Substitutions in an antibody Fv modelled against a bacterial thioredoxin-like fold domain-containing protein

Target sequence: MEIKILGTGCSNCKKLEANTKEAVKELNVDAQIIKVEDIRDIMKYGVMRTPAIVINEKVKMFGKVCTVDEIKKYISDEK

Starting Fv, with heavy (H:) and light (L:) chains each numbered sequentially and target residues left unprefixed: VH: EVQLVESGGGLVQPGGSLRLSCAASEFTVSSYIMSWVRQAPGKGLEWVSVIGTKGKIEYADSVKGRFTISRDSSKNTLYLQMNSLRAEDTAVYYCAREGLYFFFDYWGQGTLVTVSS VL: DIQMTQPPSPLFASVGDRVTITCRASQSVGLGVAWYQQKPGKAPKLLIYKADNLQSGVPSRFSGSGSETEFTLTISSLQPDDFATYYCQQSWFGHWTFGQGTKVEIK

The predicted pose of the binder on its target:
């Protein structure tokens, strides 16, 4: 499972990454967390804001810091 | 040069409907994130709706369920269908294009919608 | 939604003045702030994007700074063409939201 965090490295992007790591740990899933920070690469996903979370190349959310529970749901939907 | 030209504004009674158009030139509408932004007379700017490059749509809470954004690639035109109009919808409506980092780099000159008895 | 707060209008200034306009976000928006200039009867014009980047064709007397919750637009030496209303706007989090605007008027 590949989880991408789209964002330019701001504090909210770091919070989303931290919540994603916690969600992965709580679900005990085998997931690689990847940061995407180049704006042109970010915009190619079709997101309209940052930060964003992408799981297995599917955009799950953009423009907010998802909670651990929300991210766990997104991960579970991909299983 | 990039241009956006809005049309379709006018006087309409409360509860009425109006369709706004935004003709684009020098770029393809479907290749950019496009928004409607409005400004009530003497007031500030308020975002209304957006359509993304992959077709994802969002609305401001104040217009959700009443307004519909769409585009027609063959006419290179953005639309805003406005139904169940209210007095508080009275504003100049701007079509705006998003550039890098999701900021509005080009704006049309606007079209006035007046909702009054 | 993230509220963007600007100082009360109008802000009175003279040609040649250094003018600063602040904008505060109710939550962190990173660098996701732009500044727009609007003159009566005209559409807004992008001046500054991503907090401190000058848009092409905008005079160098305009500059931006800030991050997270506090942002500033500066006009280093006000010109007659600069009497206008200035809006800050965030675009990275939630819906797009604008400050209420700050009108710069002749003193």
């Amino acid at each position: 499972m590949e989880i991408k965090i789209l964002g330019t490295g701001c504090s909210n992007c770091k919070k989303l990454e931290a919540n994603t790591k916690e969600a992965v740990k709580e679900l005990n899933v085998d997931a690689q967390i990847i940061k995407v920070e180049d704006i042109r690469d970010i915009m190619k996903y079709g997101v309209m804001r940052t930060p964003a979370i992408v799981i297995n190349e599917k955009v799950k959310m953009f423009g907010k810091v998802c909670t651990v529970d929300e991210i766990k749901k997104y991960i579970s939907d991909e299983k | 040069e990039v241009q956006l030209v809005e049309s379709g504004g006018g006087l309409v009674q409360p509860g009425g409907s109006l369709r706004l158009s935004c003709a684009a030139s020098e770029f393809t509408v479907s290749s950019y994130i496009m928004s409607w932004v409005r400004q009530a007379p003497g007031k500030g700017l308020e975002w209304v709706s957006v359509i993304g490059t992959k077709g994802k749509i969002e609305y401001a809470d104040s217009v959700k369920g009443r307004f519909t954004i769409s585009r027609d690639s063959s006419k290179n035109t953005l639309y805003l269908q406005m139904n169940s109009l209210r007095a508080e919808d009275t504003a100049v409506y701007y079509c705006a294009r998003e550039g890098l980092y999701f900021f509005f780099d080009y704006w049309g000159q606007g079209t006035l919608v007046t909702v009054s008895s | 939604d993230i509220q963007m707060t600007q100082p009360p209008s109008p802000l009175f200034a003279s040609v040649g003045d250094r003018v600063t306009i602040t904008c505060r976000a109710s939550q962190s928006v990173g660098l996701g702030v732009a500044w727009y200039q609007q003159k009566p009867g005209k559409a807004p014009k992008l001046l500054i994007y991503k907090a401190d980047n000058l848009q092409s064709g905008v005079p160098s007397r305009f500059s931006g700074s800030g991050s997270e919750t506090e942002f500033t637009l500066t006009i280093s030496s006000l010109q007659p063409d600069d009497f206008a209303t200035y809006y800050c706007q965030q675009s990275w989090f939630g819906h797009w939201t604008f400050g209420q605007g700050t009108k710069v008027e002749i003193k």

All structures and binding effects were computed rather than measured, and may be mistaken.

Trial 1. The starting design received two substitutions, H:isoleucine 51 to phenylalanine in CDR-H2 and L:phenylalanine 93 to leucine in CDR-L3. H:Ile51 had grazed Met48, and L:Phe93 had rested against Asn12 and Pro51. When both were introduced, predicted affinity rose, and the variant became the parent. H:Phe51 made no stable target contact, while L:Leu93 lay against Gly63. A smaller aliphatic side chain may have fitted this loop better than a ring, although neither substitution could be credited alone.

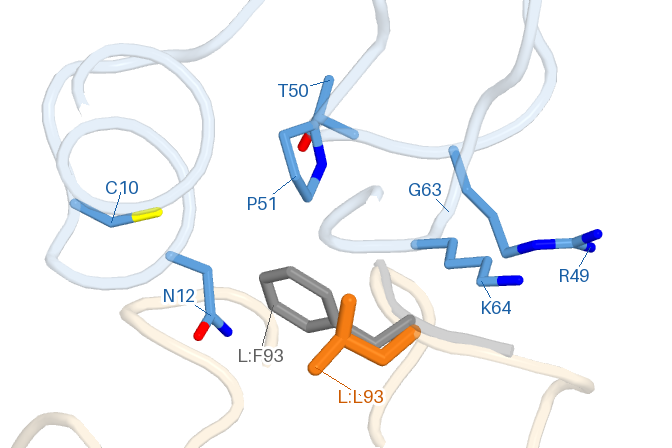
L:Phenylalanine 93 to leucine near Asn12, Pro51 and Gly63, with the old side chain in gray, the new in orange and target residues in blue. These views use one predicted model apiece and draw its polar contacts as dashes; the discussion ignores those that don't recur across predictions.

Trial 2. L:Leucine 31, a CDR-L1 residue with no lasting target contact, was changed to glutamate. The variant showed improved predicted binding and replaced the parent. L:Glu31 also stayed clear of the target, so the contacts did not explain the gain.

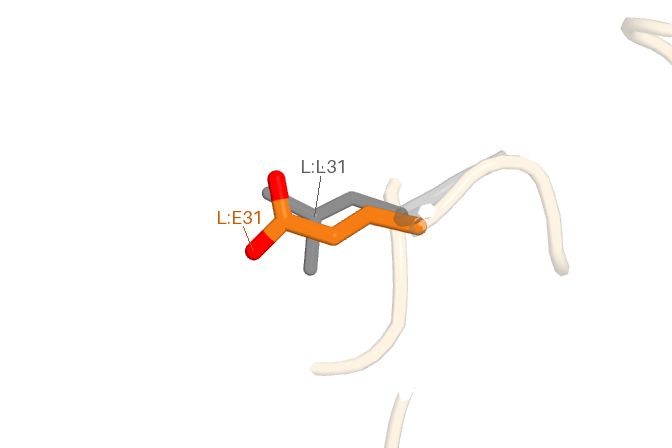
L:Leucine 31 to glutamate, with no target residue near enough to be drawn.

Trial 3. L:Tryptophan 96 to valine altered a CDR-L3 residue that had packed against Met48 and Arg49. Computational assessment placed the variant above the parent, and the substitution was carried forward. L:Val96 had no persistent contact with the target. The bulky indole had evidently been dispensable, and removing it may have given the Met48–Arg49 loop more room.

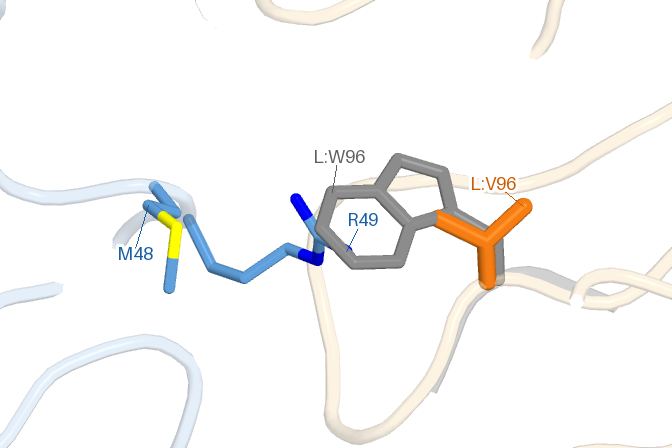
L:Tryptophan 96 to valine beside Met48 and Arg49.

Trial 4. L:Serine 91 to arginine was combined with L:glycine 94 to alanine, both in CDR-L3. The serine had lightly touched Met48 and Arg49, while the glycine backbone had hydrogen-bonded to Arg49 and to the backbone of Gly63. With these in place, the binder was predicted to fall far short of the parent, which was retained. No reliable binding pose emerged. A long cation near Arg49 or a methyl group on the closely bound backbone could each have been responsible.

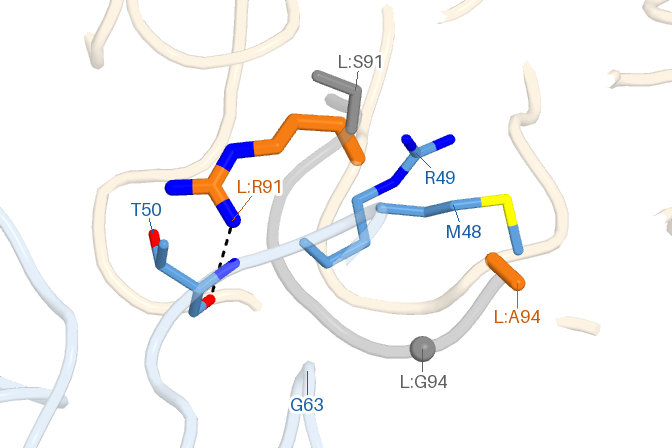
L:Serine 91 to arginine and L:glycine 94 to alanine, with Met48, Arg49, Thr50 and Gly63.

Trial 5. H:Tyrosine 101 of CDR-H3, which had lain against Thr8 and Ile39, was changed to phenylalanine. When the hydroxyl was thus removed, predicted affinity held roughly steady, and the parent was kept. H:Phe101 maintained contact with Ile39 but not Thr8, and the hydrogen bond from L:Gly94 to Arg49 also disappeared. The ring against the hydrophobic Ile39 therefore seemed to matter more than the hydroxyl.

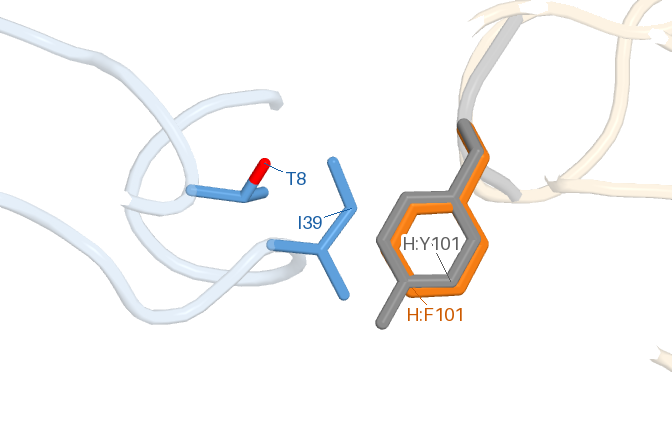
H:Tyrosine 101 to phenylalanine beside Thr8 and Ile39.

Trial 6. H:Glycine 52 to valine added a side chain at a point in CDR-H2 that had only brushed Met48. The variant showed greatly reduced predicted binding and was discarded. It could not be placed on the target with confidence. A β-branched residue may have crowded Met48, or disfavored a loop conformation open to glycine.

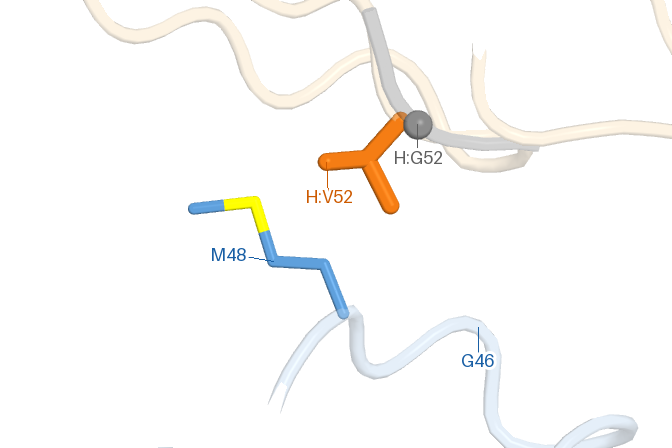
H:Glycine 52 to valine near Gly46 and Met48.

Trial 7. L:Glycine 30 to arginine in CDR-L1 was paired with L:serine 91 to isoleucine. The glycine had been in marginal contact with Cys10 and Asn12, and the serine with Met48 and Arg49. Modelling ranked the pair far below the parent, which stayed unchanged. No dependable pose was obtained. Both substitutions enlarged small residues close to the target, so crowding was plausible at either site.

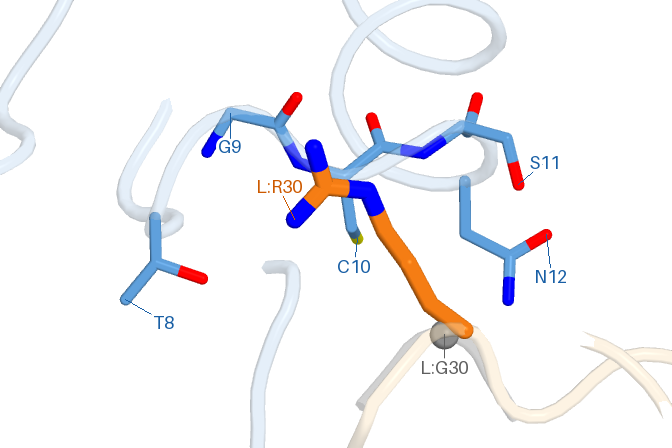
L:Glycine 30 to arginine, laid onto the parent's pose beside Cys10, Ser11 and Asn12.

Trial 8. H:Valine 50, which had packed on Met48 from CDR-H2, was changed to tryptophan. With tryptophan in place, the binder was predicted to underperform the parent and was set aside. H:Trp50 reached both Met48 and Arg49, but H:Glu58 lost its contact with Met48. The larger side chain probably disturbed the fit around the methionine, outweighing its added reach.

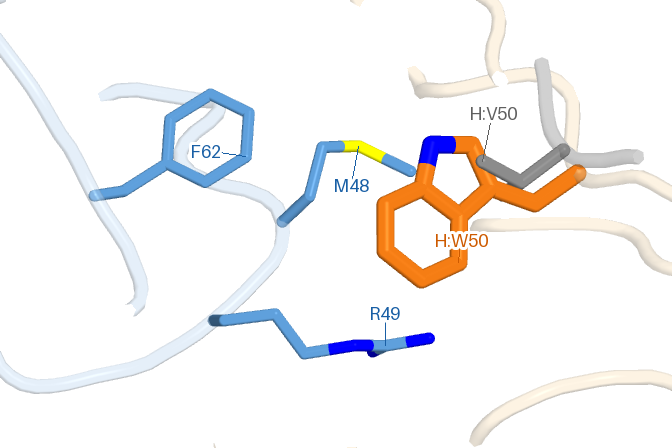
H:Valine 50 to tryptophan with Met48, Arg49 and Phe62.

Trial 9. L:Glycine 30 to tyrosine, made alone, revisited the position that skimmed Cys10 and Asn12. When tyrosine was introduced, predicted affinity fell sharply, and the parent was retained. The model found no convincing pose. Together with trial 7, this suggested that CDR-L1 passed too close to the target here to accommodate a large side chain.

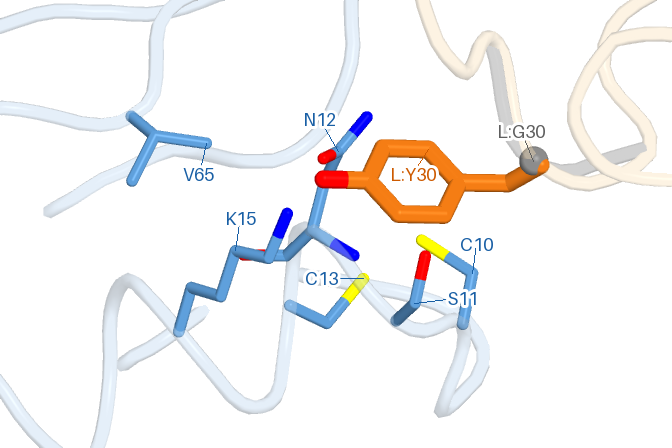
L:Glycine 30 to tyrosine, superimposed on the parent's pose near Cys10, Asn12 and Lys15.

Trial 10. H:Glutamate 98 to methionine in CDR-H3 accompanied L:glycine 94 to leucine. The glutamate had just reached Met48, and the glycine had formed the hydrogen bonds to Arg49 and Gly63. The variant showed much weaker predicted binding and was not pursued. Its position on the target was uncertain. As in trial 4, a side chain at L:94 may have obstructed the approach of the backbone, though an effect of H:Met98 could not be excluded.

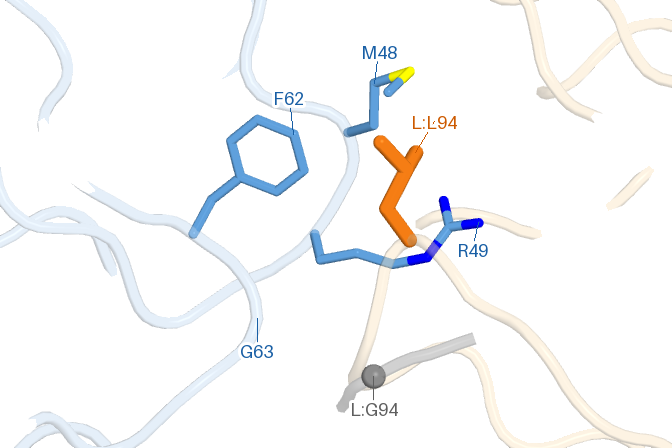
L:Glycine 94 to leucine, laid onto the parent's pose with Met48, Arg49, Phe62 and Gly63.

Trial 11. H:Isoleucine 33 to threonine in CDR-H1 was made together with H:glycine 99 to leucine in CDR-H3. The isoleucine had pressed against Met48, and the glycine had grazed Met43. The calculation put this variant well below the parent, which was kept. No trustworthy pose resulted. Reduced hydrophobic cover for Met48 and added bulk beside Met43 were both possible causes, and the trial could not separate them.

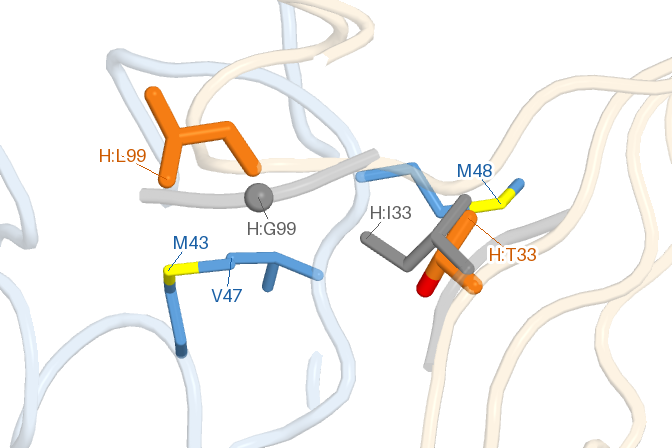
H:Isoleucine 33 to threonine and H:glycine 99 to leucine, overlaid on the parent's pose with Met43, Val47 and Met48.

Trial 12. H:Isoleucine 57 to threonine in CDR-H2 was combined with L:valine 96 to proline. Neither original residue had touched the target consistently. With both in place, the binder was predicted to roughly match the parent and was not adopted. H:Thr57 remained away from the target, whereas L:Pro96 packed against Arg49. Unless the two effects cancelled, a second compact residue was tolerated at L:96 and its new contact added little.

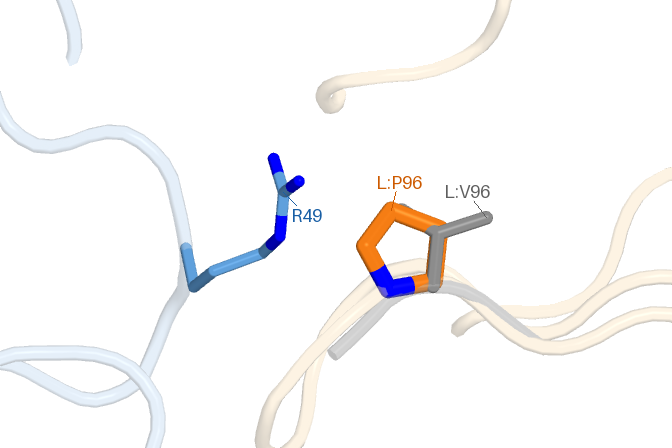
L:Valine 96 to proline beside Arg49.

Trial 13. L:Leucine 93, which had rested on Gly63, was changed to tyrosine. When this ring was introduced, predicted affinity fell, and leucine was retained. L:Tyr93 hydrogen-bonded to Asn12 and packed on Asn12 and Pro51, much where the original phenylalanine had lain, but gave up Gly63. In agreement with trial 1, aliphatic packing toward Gly63 appeared preferable to an aromatic ring toward Asn12, even one with an extra hydrogen bond.

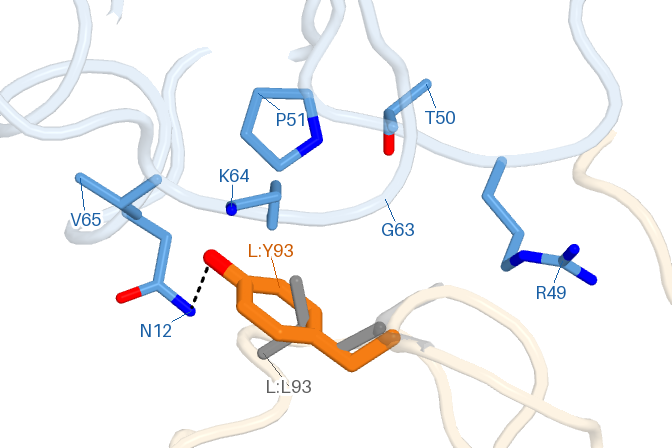
L:Leucine 93 to tyrosine among Asn12, Pro51 and Gly63.

Trial 14. L:Glycine 94 to alanine was tested alone, at the residue whose backbone had bonded to Arg49 and Gly63. The variant showed severely reduced predicted binding and was rejected. L:Ala94 lost both hydrogen bonds and only grazed those residues, while L:Trp92 gained contact with Cys10. A single methyl group probably blocked the close approach or altered the loop's backbone conformation. This could have sufficed to explain trial 4, and was consistent with trial 10.

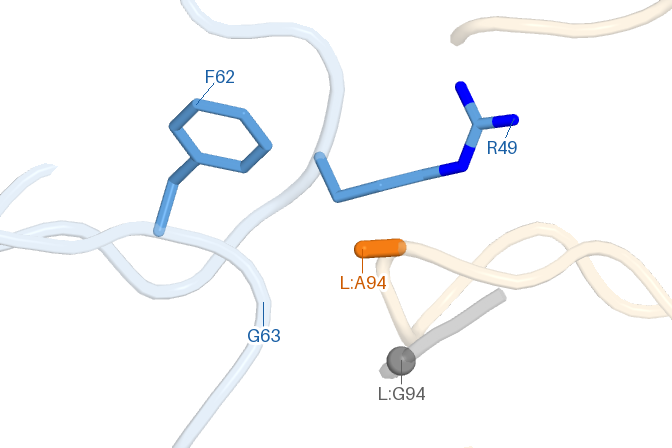
L:Glycine 94 to alanine beside Arg49, Phe62 and Gly63.

Trial 15. H:Lysine 56 to asparagine shortened a CDR-H2 side chain that had lain across Met48 and Phe62. Modelling placed the variant about level with the parent, which was kept. H:Asn56 touched Met48 but no longer Phe62, and L:Trp92 again met Cys10. Neither the positive charge nor the reach to Phe62 seemed essential.

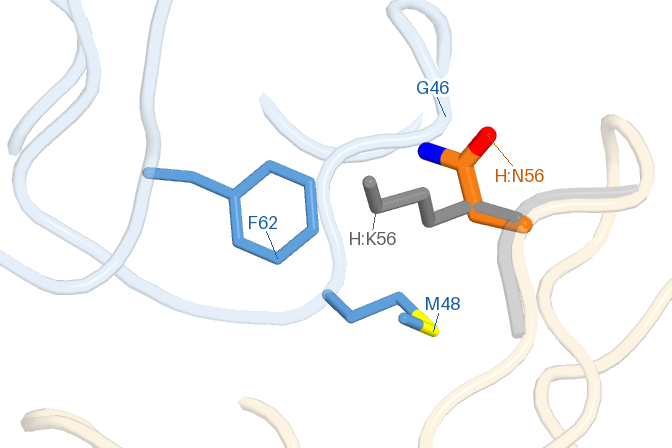
H:Lysine 56 to asparagine near Gly46, Met48 and Phe62.

Trial 16. H:Valine 50 to leucine made a modest enlargement at a position packed against Met48. With leucine in place, the binder was predicted to do worse than the parent, and valine was retained. H:Leu50 still touched Met48 and L:Trp92 gained Cys10, but H:Glu58 lost Met48, as it had in trial 8. Two larger residues had thus produced the same loss, suggesting a space sized for valine.

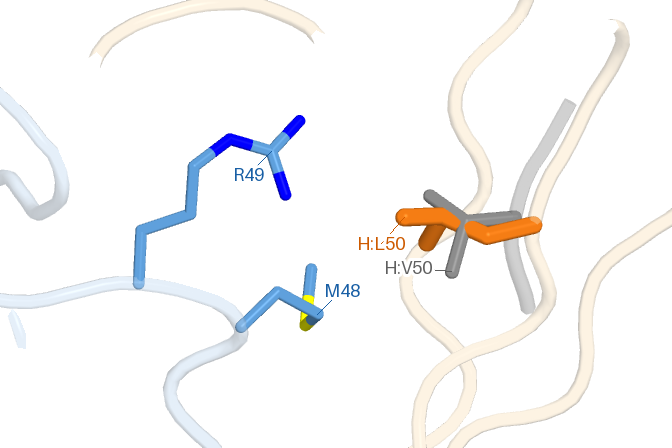
H:Valine 50 to leucine beside Met48 and Arg49.

Trial 17. H:Lysine 54 of CDR-H2 was changed to isoleucine. The lysine had hydrogen-bonded to the backbone of Lys44 and packed against Tyr45 and Gly46. When isoleucine was introduced, predicted affinity was essentially unchanged, and the parent stood. H:Ile54 kept only the Gly46 contact. The lost hydrogen bond may have been worth little because water could satisfy the same groups.

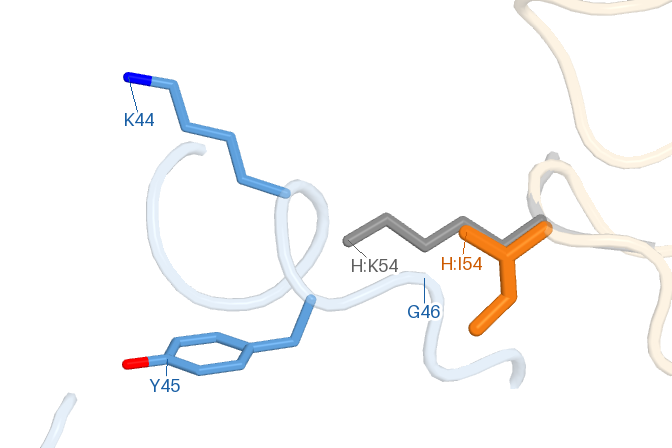
H:Lysine 54 to isoleucine with Lys44, Tyr45 and Gly46.

The best design overall was the parent established in trial 3, carrying H:Phe51, L:Glu31, L:Leu93 and L:Val96. It was predicted to bind far better than the starting design, and its interface was modelled with moderate confidence.

Final sequence: VH: EVQLVESGGGLVQPGGSLRLSCAASEFTVSSYIMSWVRQAPGKGLEWVSVFGTKGKIEYADSVKGRFTISRDSSKNTLYLQMNSLRAEDTAVYYCAREGLYFFFDYWGQGTLVTVSS VL: DIQMTQPPSPLFASVGDRVTITCRASQSVGEGVAWYQQKPGKAPKLLIYKADNLQSGVPSRFSGSGSETEFTLTISSLQPDDFATYYCQQSWLGHVTFGQGTKVEIK

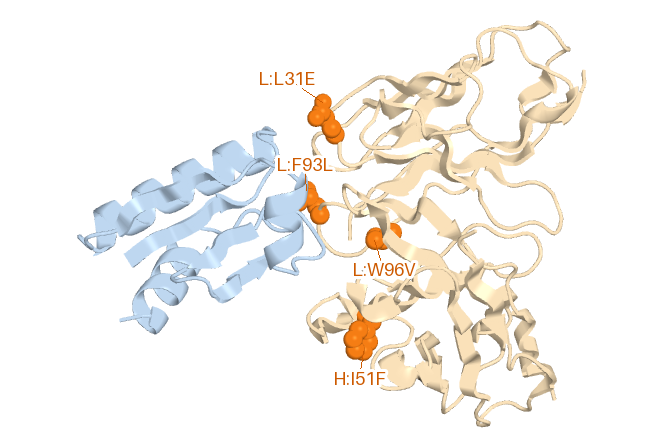
The final complex, with the target in pale blue, the binder in pale orange and the side chains differing from the start as orange spheres.

The predictions favored a binder fitted closely around the target loop from Gly46 to Pro51. Met48 was surrounded by H:Ile33, H:Val50, H:Lys56 and H:Glu58, while the ring of H:Phe102, which was never varied, spanned Ile39, Met43 and Val47 through Thr50. H:Leu100 lay on Arg40, and either tyrosine or phenylalanine at H:101 served against Ile39. The light chain supplied backbone hydrogen bonds, from L:Gly94 to Arg49 and Gly63, from L:Trp92 to Thr50 and from L:Ser28 to Asn12, with a further bond from the framework residue L:Glu68 to Ser11.

The clearest predicted preferences were for glycine at L:94, H:52 and L:30, valine over larger residues at H:50, leucine over an aromatic ring at L:93, and a compact residue at L:96. Glutamate was favored over leucine at L:31 for reasons the contacts did not reveal, and the lysines at H:54 and H:56 appeared replaceable. Enlargement of L:Ser91 or H:Gly99 and the changes at H:Ile33 and H:Glu98 occurred only in unfavorable pairs, so they warranted caution without being individually implicated. Above all, the predictions argued against adding bulk where the binder already approached the target closely, even when the larger side chain offered new contacts.